# Sizing up mutations in a minibinder against an HMA domain protein

The target is an HMA domain-containing protein from Bacteroidota.

Target sequence: MKKVILSGAVIAILGLASCKNETKKETETATIEASNKMAMTNLSFGVRGNCGMCKKTIENAVNNVEGVTSANWNVDKKKIDVSFDETKTDIMSIHNAIAASGYDTEKVLGDKEAYKNLPGCCQYDHEMKMNQ

Starting minibinder, 94 residues: MRRRVRRLLRRIDRTGSRRAMRLLIEMYRRMSLRRRSEMIRAAEDTALEMGWTEEEADEFHEVISMPGPAAEELGLRVVRRTRRERRRRGTFPW

The two are predicted to dock like this:
Amino acid sequence: MKKVILSGAVIAILGLASCKNETKKETETATIEASNKMAMTNLSFGVRGNCGMCKKTIENAVNNVEGVTSANWNVDKKKIDVSFDETKTDIMSIHNAIAASGYDTEKVLGDKEAYKNLPGCCQYDHEMKMNQ
Amino acid sequence: MRRRVRRLLRRIDRTGSRRAMRLLIEMYRRMSLRRRSEMIRAAEDTALEMGWTEEEADEFHEVISMPGPAAEELGLRVVRRTRRERRRRGTFPW
């Protein structure tokens, strides 16, 4: 009977609380190790841009940086939220990737040649307020 | 500006008006970079309200920001395509 067999397996939980605790601790340890392995960081900063097409270019540039797990640029706030693995990259590498695509960040001005090659609708005002 | 952009784009979408398309493009070309940003935002909001996808709106913005005479006809082609696709999807502006 399947129920009887399952009940028999649960007996280990009954008389061996230490086994249950050890399994629980092993699960928590593995979870902690996995978290440490991916040292994830969430940060945000200003990035200039006009529209949804700018959003795609900016986010693609960031997502191409090894170690980045997410990027979300808000067109209204002129602000990008990024998540990345600190063991693989750093925030300045992300700033530089965006700037290489032609977009100004709070710390790095967009590459002039890349900016000139952007579609006209993406050629933003270099005095635009960002991180609002 | 937002009301004018909305009116022109809705007229273009409803009727395929070449004159309205030309006026929209001319308006864009006369604006400073600051005001172009505002216009693109208004046009994007309006396009999405009319049931365009983000991809359709992006293509339209790229086209109307092109220099030269081709922008008008290419912009009308985007509108005709999105109207066809919205009909296929069952999204109607009413």

The site spans helices and loops in three parts of the target: N50 to K56, V75 and D76, and Y115 to D125. Every structure and binding effect described here is computed, not measured. Each step mutates the parent, the best binder design so far.

## 1. L33D

Binder L33, in helix 3, rests against target D125. How does L33D rate as a change to binding?

Prediction: Very harmful, most likely, so the parent stays. No reliable bound arrangement emerges. Aspartate probably replaces useful packing with repulsion between two acids.

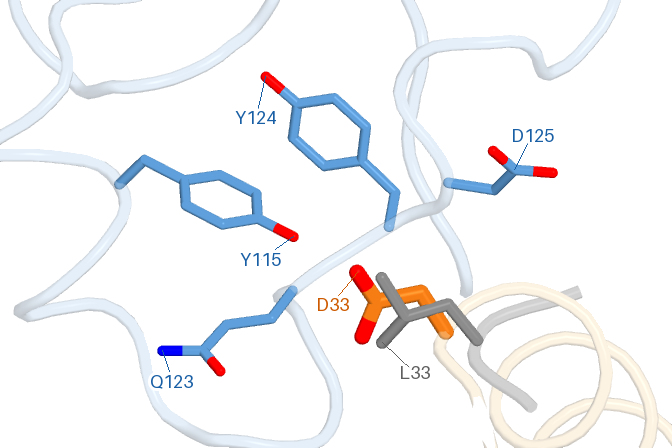
L33D near target Y115, Q123, Y124 and D125, with the old side chain gray, the new one orange and target residues blue. Each close-up shows one of several predicted models, with close polar atoms joined by dashes; the description keeps to bonds found in a majority of the models.

## 2. E59V

Binder E59, in helix 4, only grazes target M53. What is the expected binding outcome of E59V?

Prediction: Probably unchanged binding, and the parent is kept. Valine has the same marginal contact, which suggests that this position contributes little.

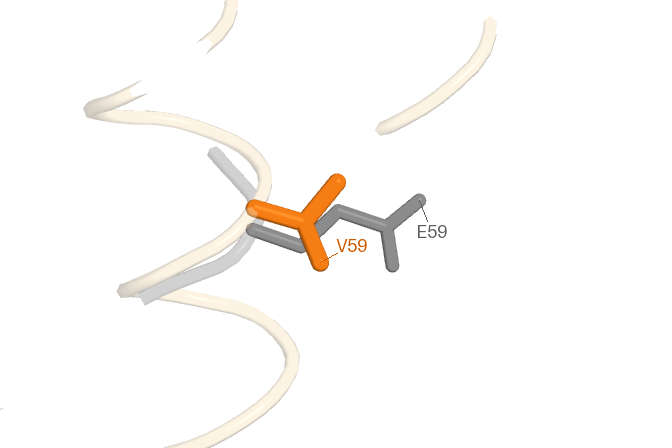
E59V, with no target residue near enough to draw.

## 3. R41K and D58N

Binder R41, in helix 3, touches target V75 and forms a salt bridge with target D76. Binder D58, in helix 4, lies against target M53, hydrogen-bonds to its backbone and pairs with target K56. Do R41K and D58N together improve or worsen binding?

Prediction: Neither; they look neutral and are not adopted. Lysine retains arginine's contacts, while asparagine keeps the backbone bond and meets target G52 but loses the salt bridge. Helix 3 gains contacts with target Y124 and D125, and binder E62 leaves target P119. Gains and losses may cancel.

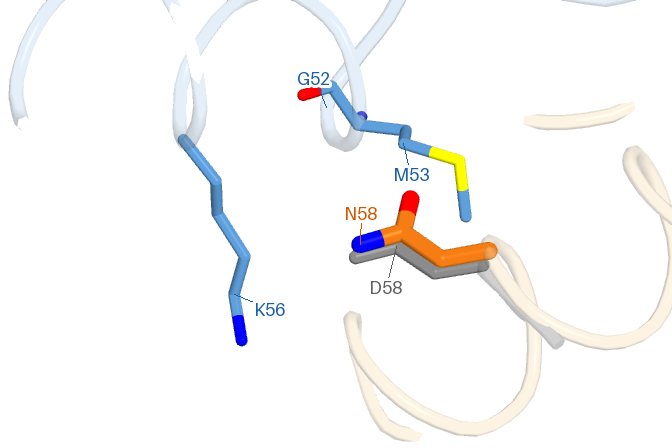
D58N beside target G52, M53 and K56.

## 4. I25V and D58Y

Binder I25, in helix 2, has no lasting target contact, whereas binder D58 engages target M53 and K56. Do I25V and D58Y make a better binder?

Prediction: No, a worse one, and the parent stands. The variant cannot be placed with confidence. Tyrosine may be too bulky here, though I25V could also disturb the binder's fold.

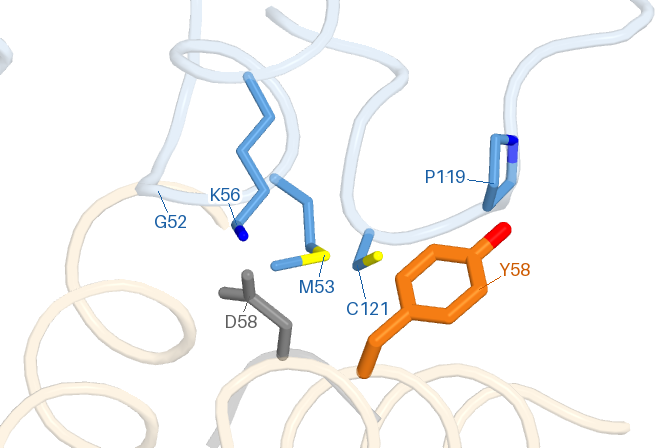
D58Y among target G52, M53, K56, P119 and C121.

## 5. E44R and S65V

Binder E44, in helix 3, hydrogen-bonds to the backbone of target G52. Binder S65, in helix 4, sits against target G120 and C121, bonding to the latter's backbone. Can E44R with S65V be regarded as beneficial?

Prediction: No, the pair is strongly detrimental and is dropped. No convincing complex forms. Neither new side chain is a hydrogen-bond acceptor, so both backbone bonds may be lost, but the blame cannot be divided.

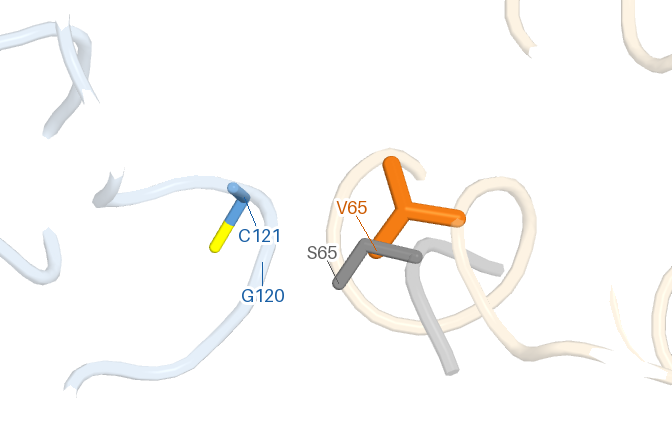
S65V next to target G120 and C121.

## 6. I40E

Binder I40, in helix 3, packs against target C51 and C121. How should I40E be rated for binding?

Prediction: Severely harmful, most likely; isoleucine stays. The binder finds no dependable placement, plausibly because burying a charge against two cysteines is costly.

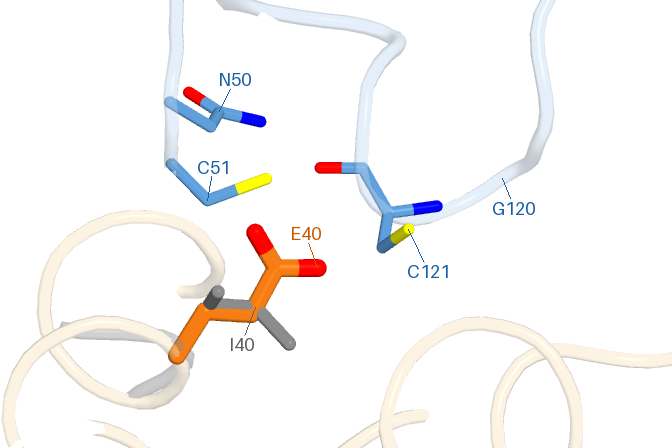
I40E laid onto the parent's pose, with target N50, C51, G120 and C121.

## 7. S37T

Binder S37, in helix 3, hydrogen-bonds to target N50. What binding outcome is expected from S37T?

Prediction: Probably diminished binding, so the parent remains. Threonine keeps the bond and adds packing against target N50. Its extra methyl group may crowd a tight spot.

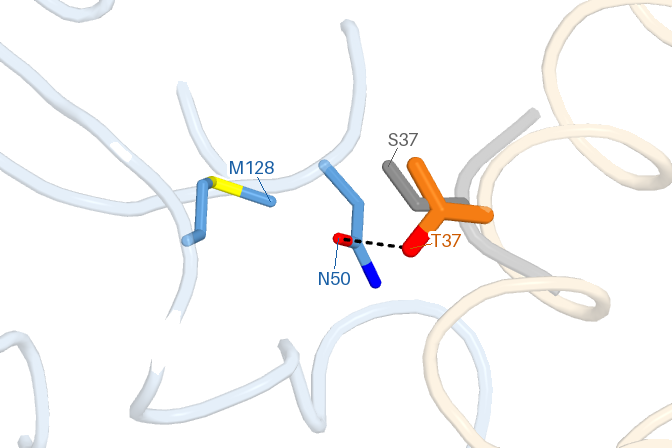
S37T with target N50 and M128.

## 8. L33M and E59R

Binder L33 contacts target D125, and binder E59 skims target M53. Does L33M with E59R improve or worsen binding?

Prediction: Worsens it, and neither mutation is kept. Methionine reaches target Q123 as well as D125, while arginine stays peripheral. Binder E55 loses its salt bridge to target K56, and binder E62 its contact with target P119. These losses may matter, and either mutation could be responsible.

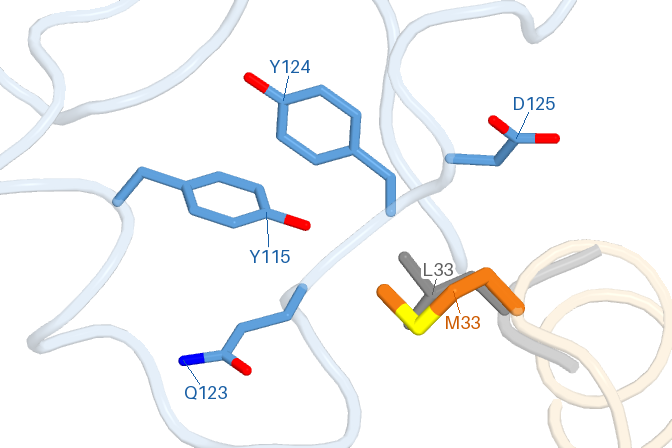
L33M near target Y115, Q123, Y124 and D125.

## 9. Y28M

Binder Y28, in helix 2, hydrogen-bonds to the backbone of target G120. Does Y28M make this a better binder?

Prediction: No, a worse one; tyrosine is retained. Methionine makes no stable target contact, and binder E62 slips off target P119. The missing hydroxyl is a likely cause.

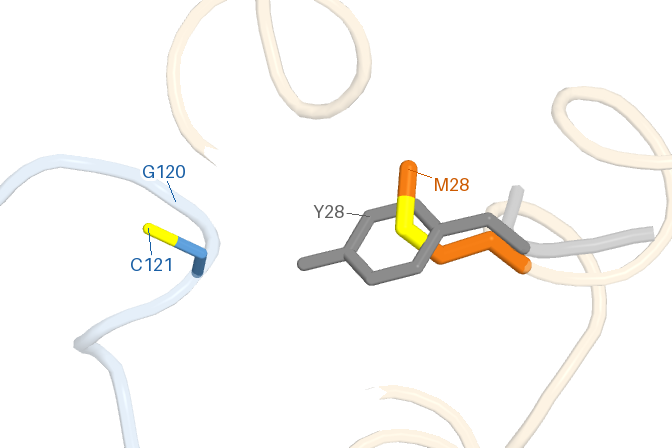
Y28M beside target G120 and C121.

## 10. S37G

Binder S37 offers its hydroxyl to target N50. Can S37G be regarded as beneficial for engaging the target?

Prediction: Yes, highly beneficial, and this variant becomes the parent. Glycine only brushes target N50. Binder R34 gains contact with target D125, while binder E62 loses target M53. Taken with S37T, this suggests that room for helix 3 to settle matters more than the hydrogen bond.

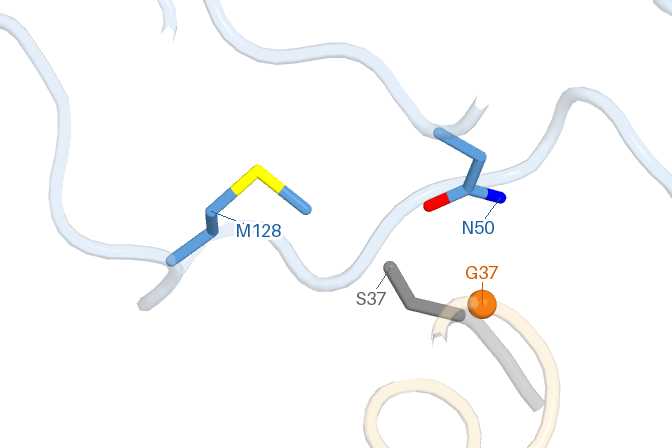
S37G with target N50 and M128.

## 11. Y28H

In the new parent, binder Y28 still bonds to the backbone of target G120. How does Y28H rate for binding?

Prediction: Very harmful, most likely, and it is discarded. Histidine holds no consistent target contact. Although aromatic and able to hydrogen-bond, it is probably too short to stand in for tyrosine.

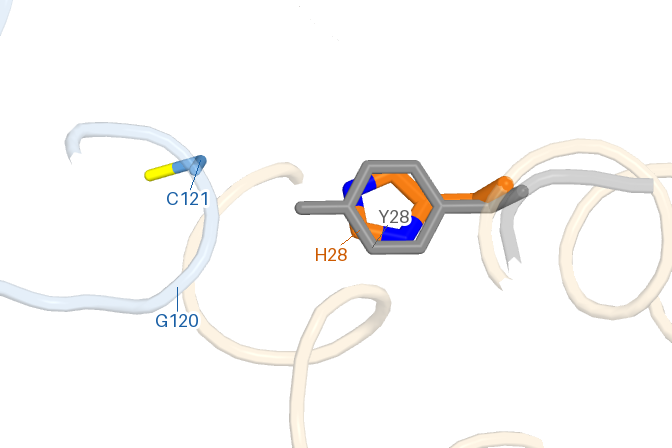
Y28H beside target G120 and C121.

## 12. H61L and E62M

In binder helix 4, H61 touches target C121 and E62 touches target P119. What is the expected outcome of H61L with E62M?

Prediction: Probably improved binding, and both mutations join the parent. Leucine keeps the cysteine contact, and methionine spans target M53 and P119, although binder E55 loses its salt bridge to target K56. Nonpolar side chains seem to suit this hydrophobic patch, but neither can be credited alone.

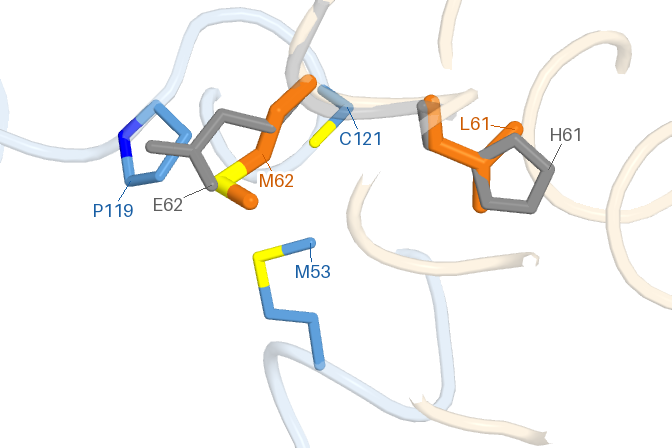
H61L and E62M with target M53, P119 and C121.

## 13. R41I and L61N

Binder R41 engages target V75 and D76, and binder L61 lies against target C121. Do R41I and L61N improve or worsen binding?

Prediction: They worsen it greatly, leaving the parent in place. Isoleucine gives up both of arginine's partners for target N50, while asparagine still touches target C121. The lost salt bridge, a polar amide in a hydrophobic patch, or both could explain the drop.

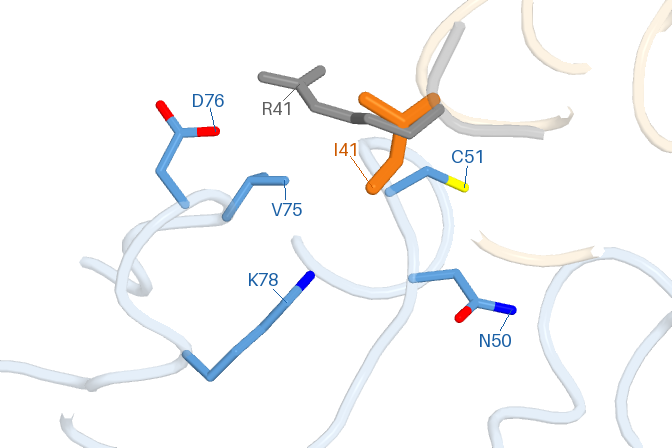
R41I among target N50, C51, V75, D76 and K78.

## 14. E44I

Binder E44 touches target C51 and bonds to the backbone of target G52. Does E44I make a better binder?

Prediction: No, a much worse one, so glutamate stays. Isoleucine keeps the cysteine contact but cannot form the bond. Binder I40 trades target C51 for N50, binder R41 loses target V75, and binder E54 loses its salt bridge to target K56. The backbone bond may help hold helix 3 in position.

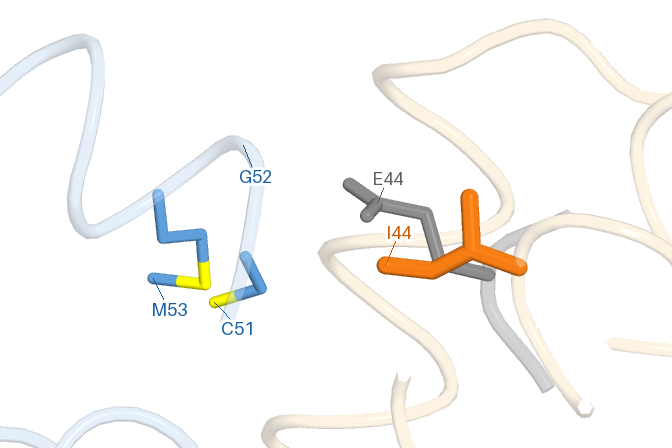
E44I near target C51, G52 and M53.

## 15. V78A

Binder V78, in helix 5, has no persistent target contact. Can V78A be regarded as beneficial?

Prediction: No, it is inconsequential and is not carried forward. Alanine likewise makes no regular contact, so the position appears to lie outside the interface.

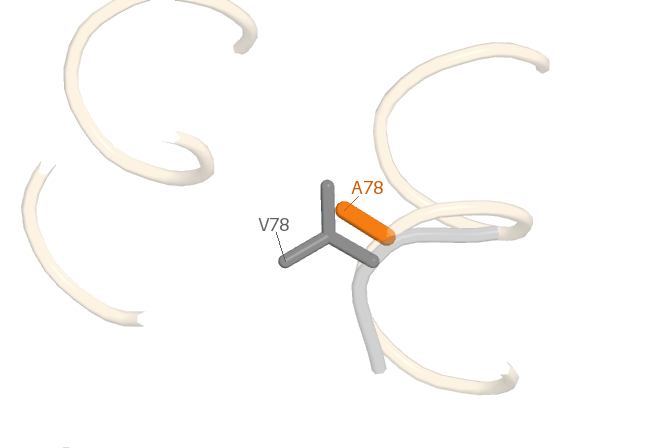
V78A, with no target residue close enough to show.

## 16. E54D

Binder E54, in helix 4, forms a salt bridge with target K56. How does E54D rate as a change to binding?

Prediction: Neutral, most likely, and the parent is unchanged. The shorter aspartate scarcely reaches the lysine, suggesting that this salt bridge adds little.

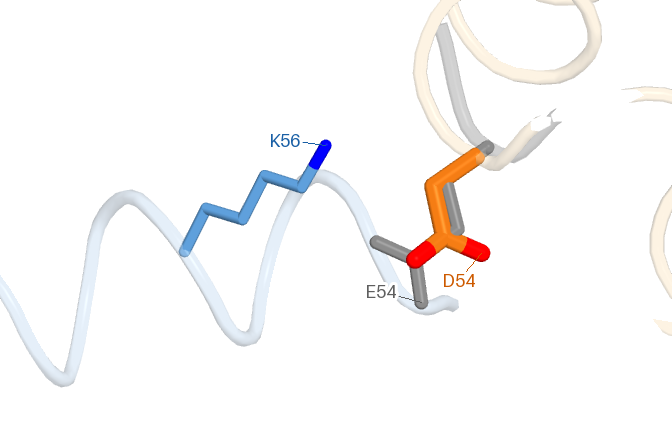
E54D with target K56.

## What the target wants from a binder

The best design overall comes from step 12. It carries S37G, H61L and E62M and is predicted to bind far better than the start.

Final sequence: MRRRVRRLLRRIDRTGSRRAMRLLIEMYRRMSLRRRGEMIRAAEDTALEMGWTEEEADEFLMVISMPGPAAEELGLRVVRRTRRERRRRGTFPW

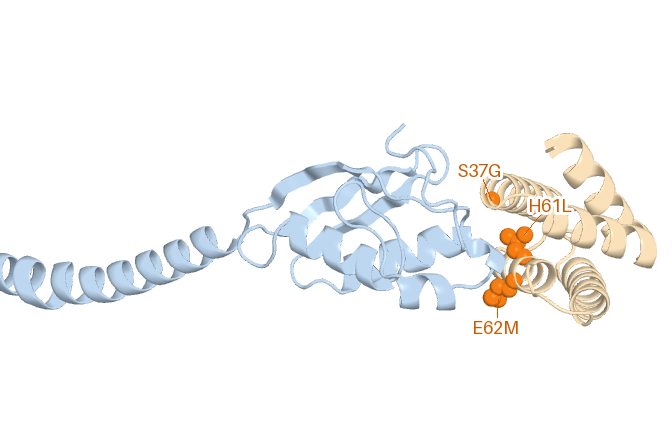
The final complex, with the target pale blue, the binder pale orange and side chains that differ from the start as orange spheres.

The predictions favor nonpolar packing over target C51, C121, M53 and P119, supplied by binder I40 and the L61/M62 pair. Around that patch, they favor side chains that hydrogen-bond to the target backbone: binder Y28 to target G120, and binder E44 to target G52. Binder S65 bonds similarly to target C121, but is never varied alone. At binder position 37, facing target N50, smaller does better and glycine does best.

Leucine is the preferred residue among those tried at binder position 33. Paired mutations suggest, less firmly, a positive charge at binder position 41 for target D76 and a compact polar side chain at 58. Binder positions 54, 59 and 78 tolerate the single mutations tried.

The predictions disfavor acids at binder positions 33 and 40, added bulk at 37, and replacements at 28 or 44 that give up the backbone hydrogen bonds.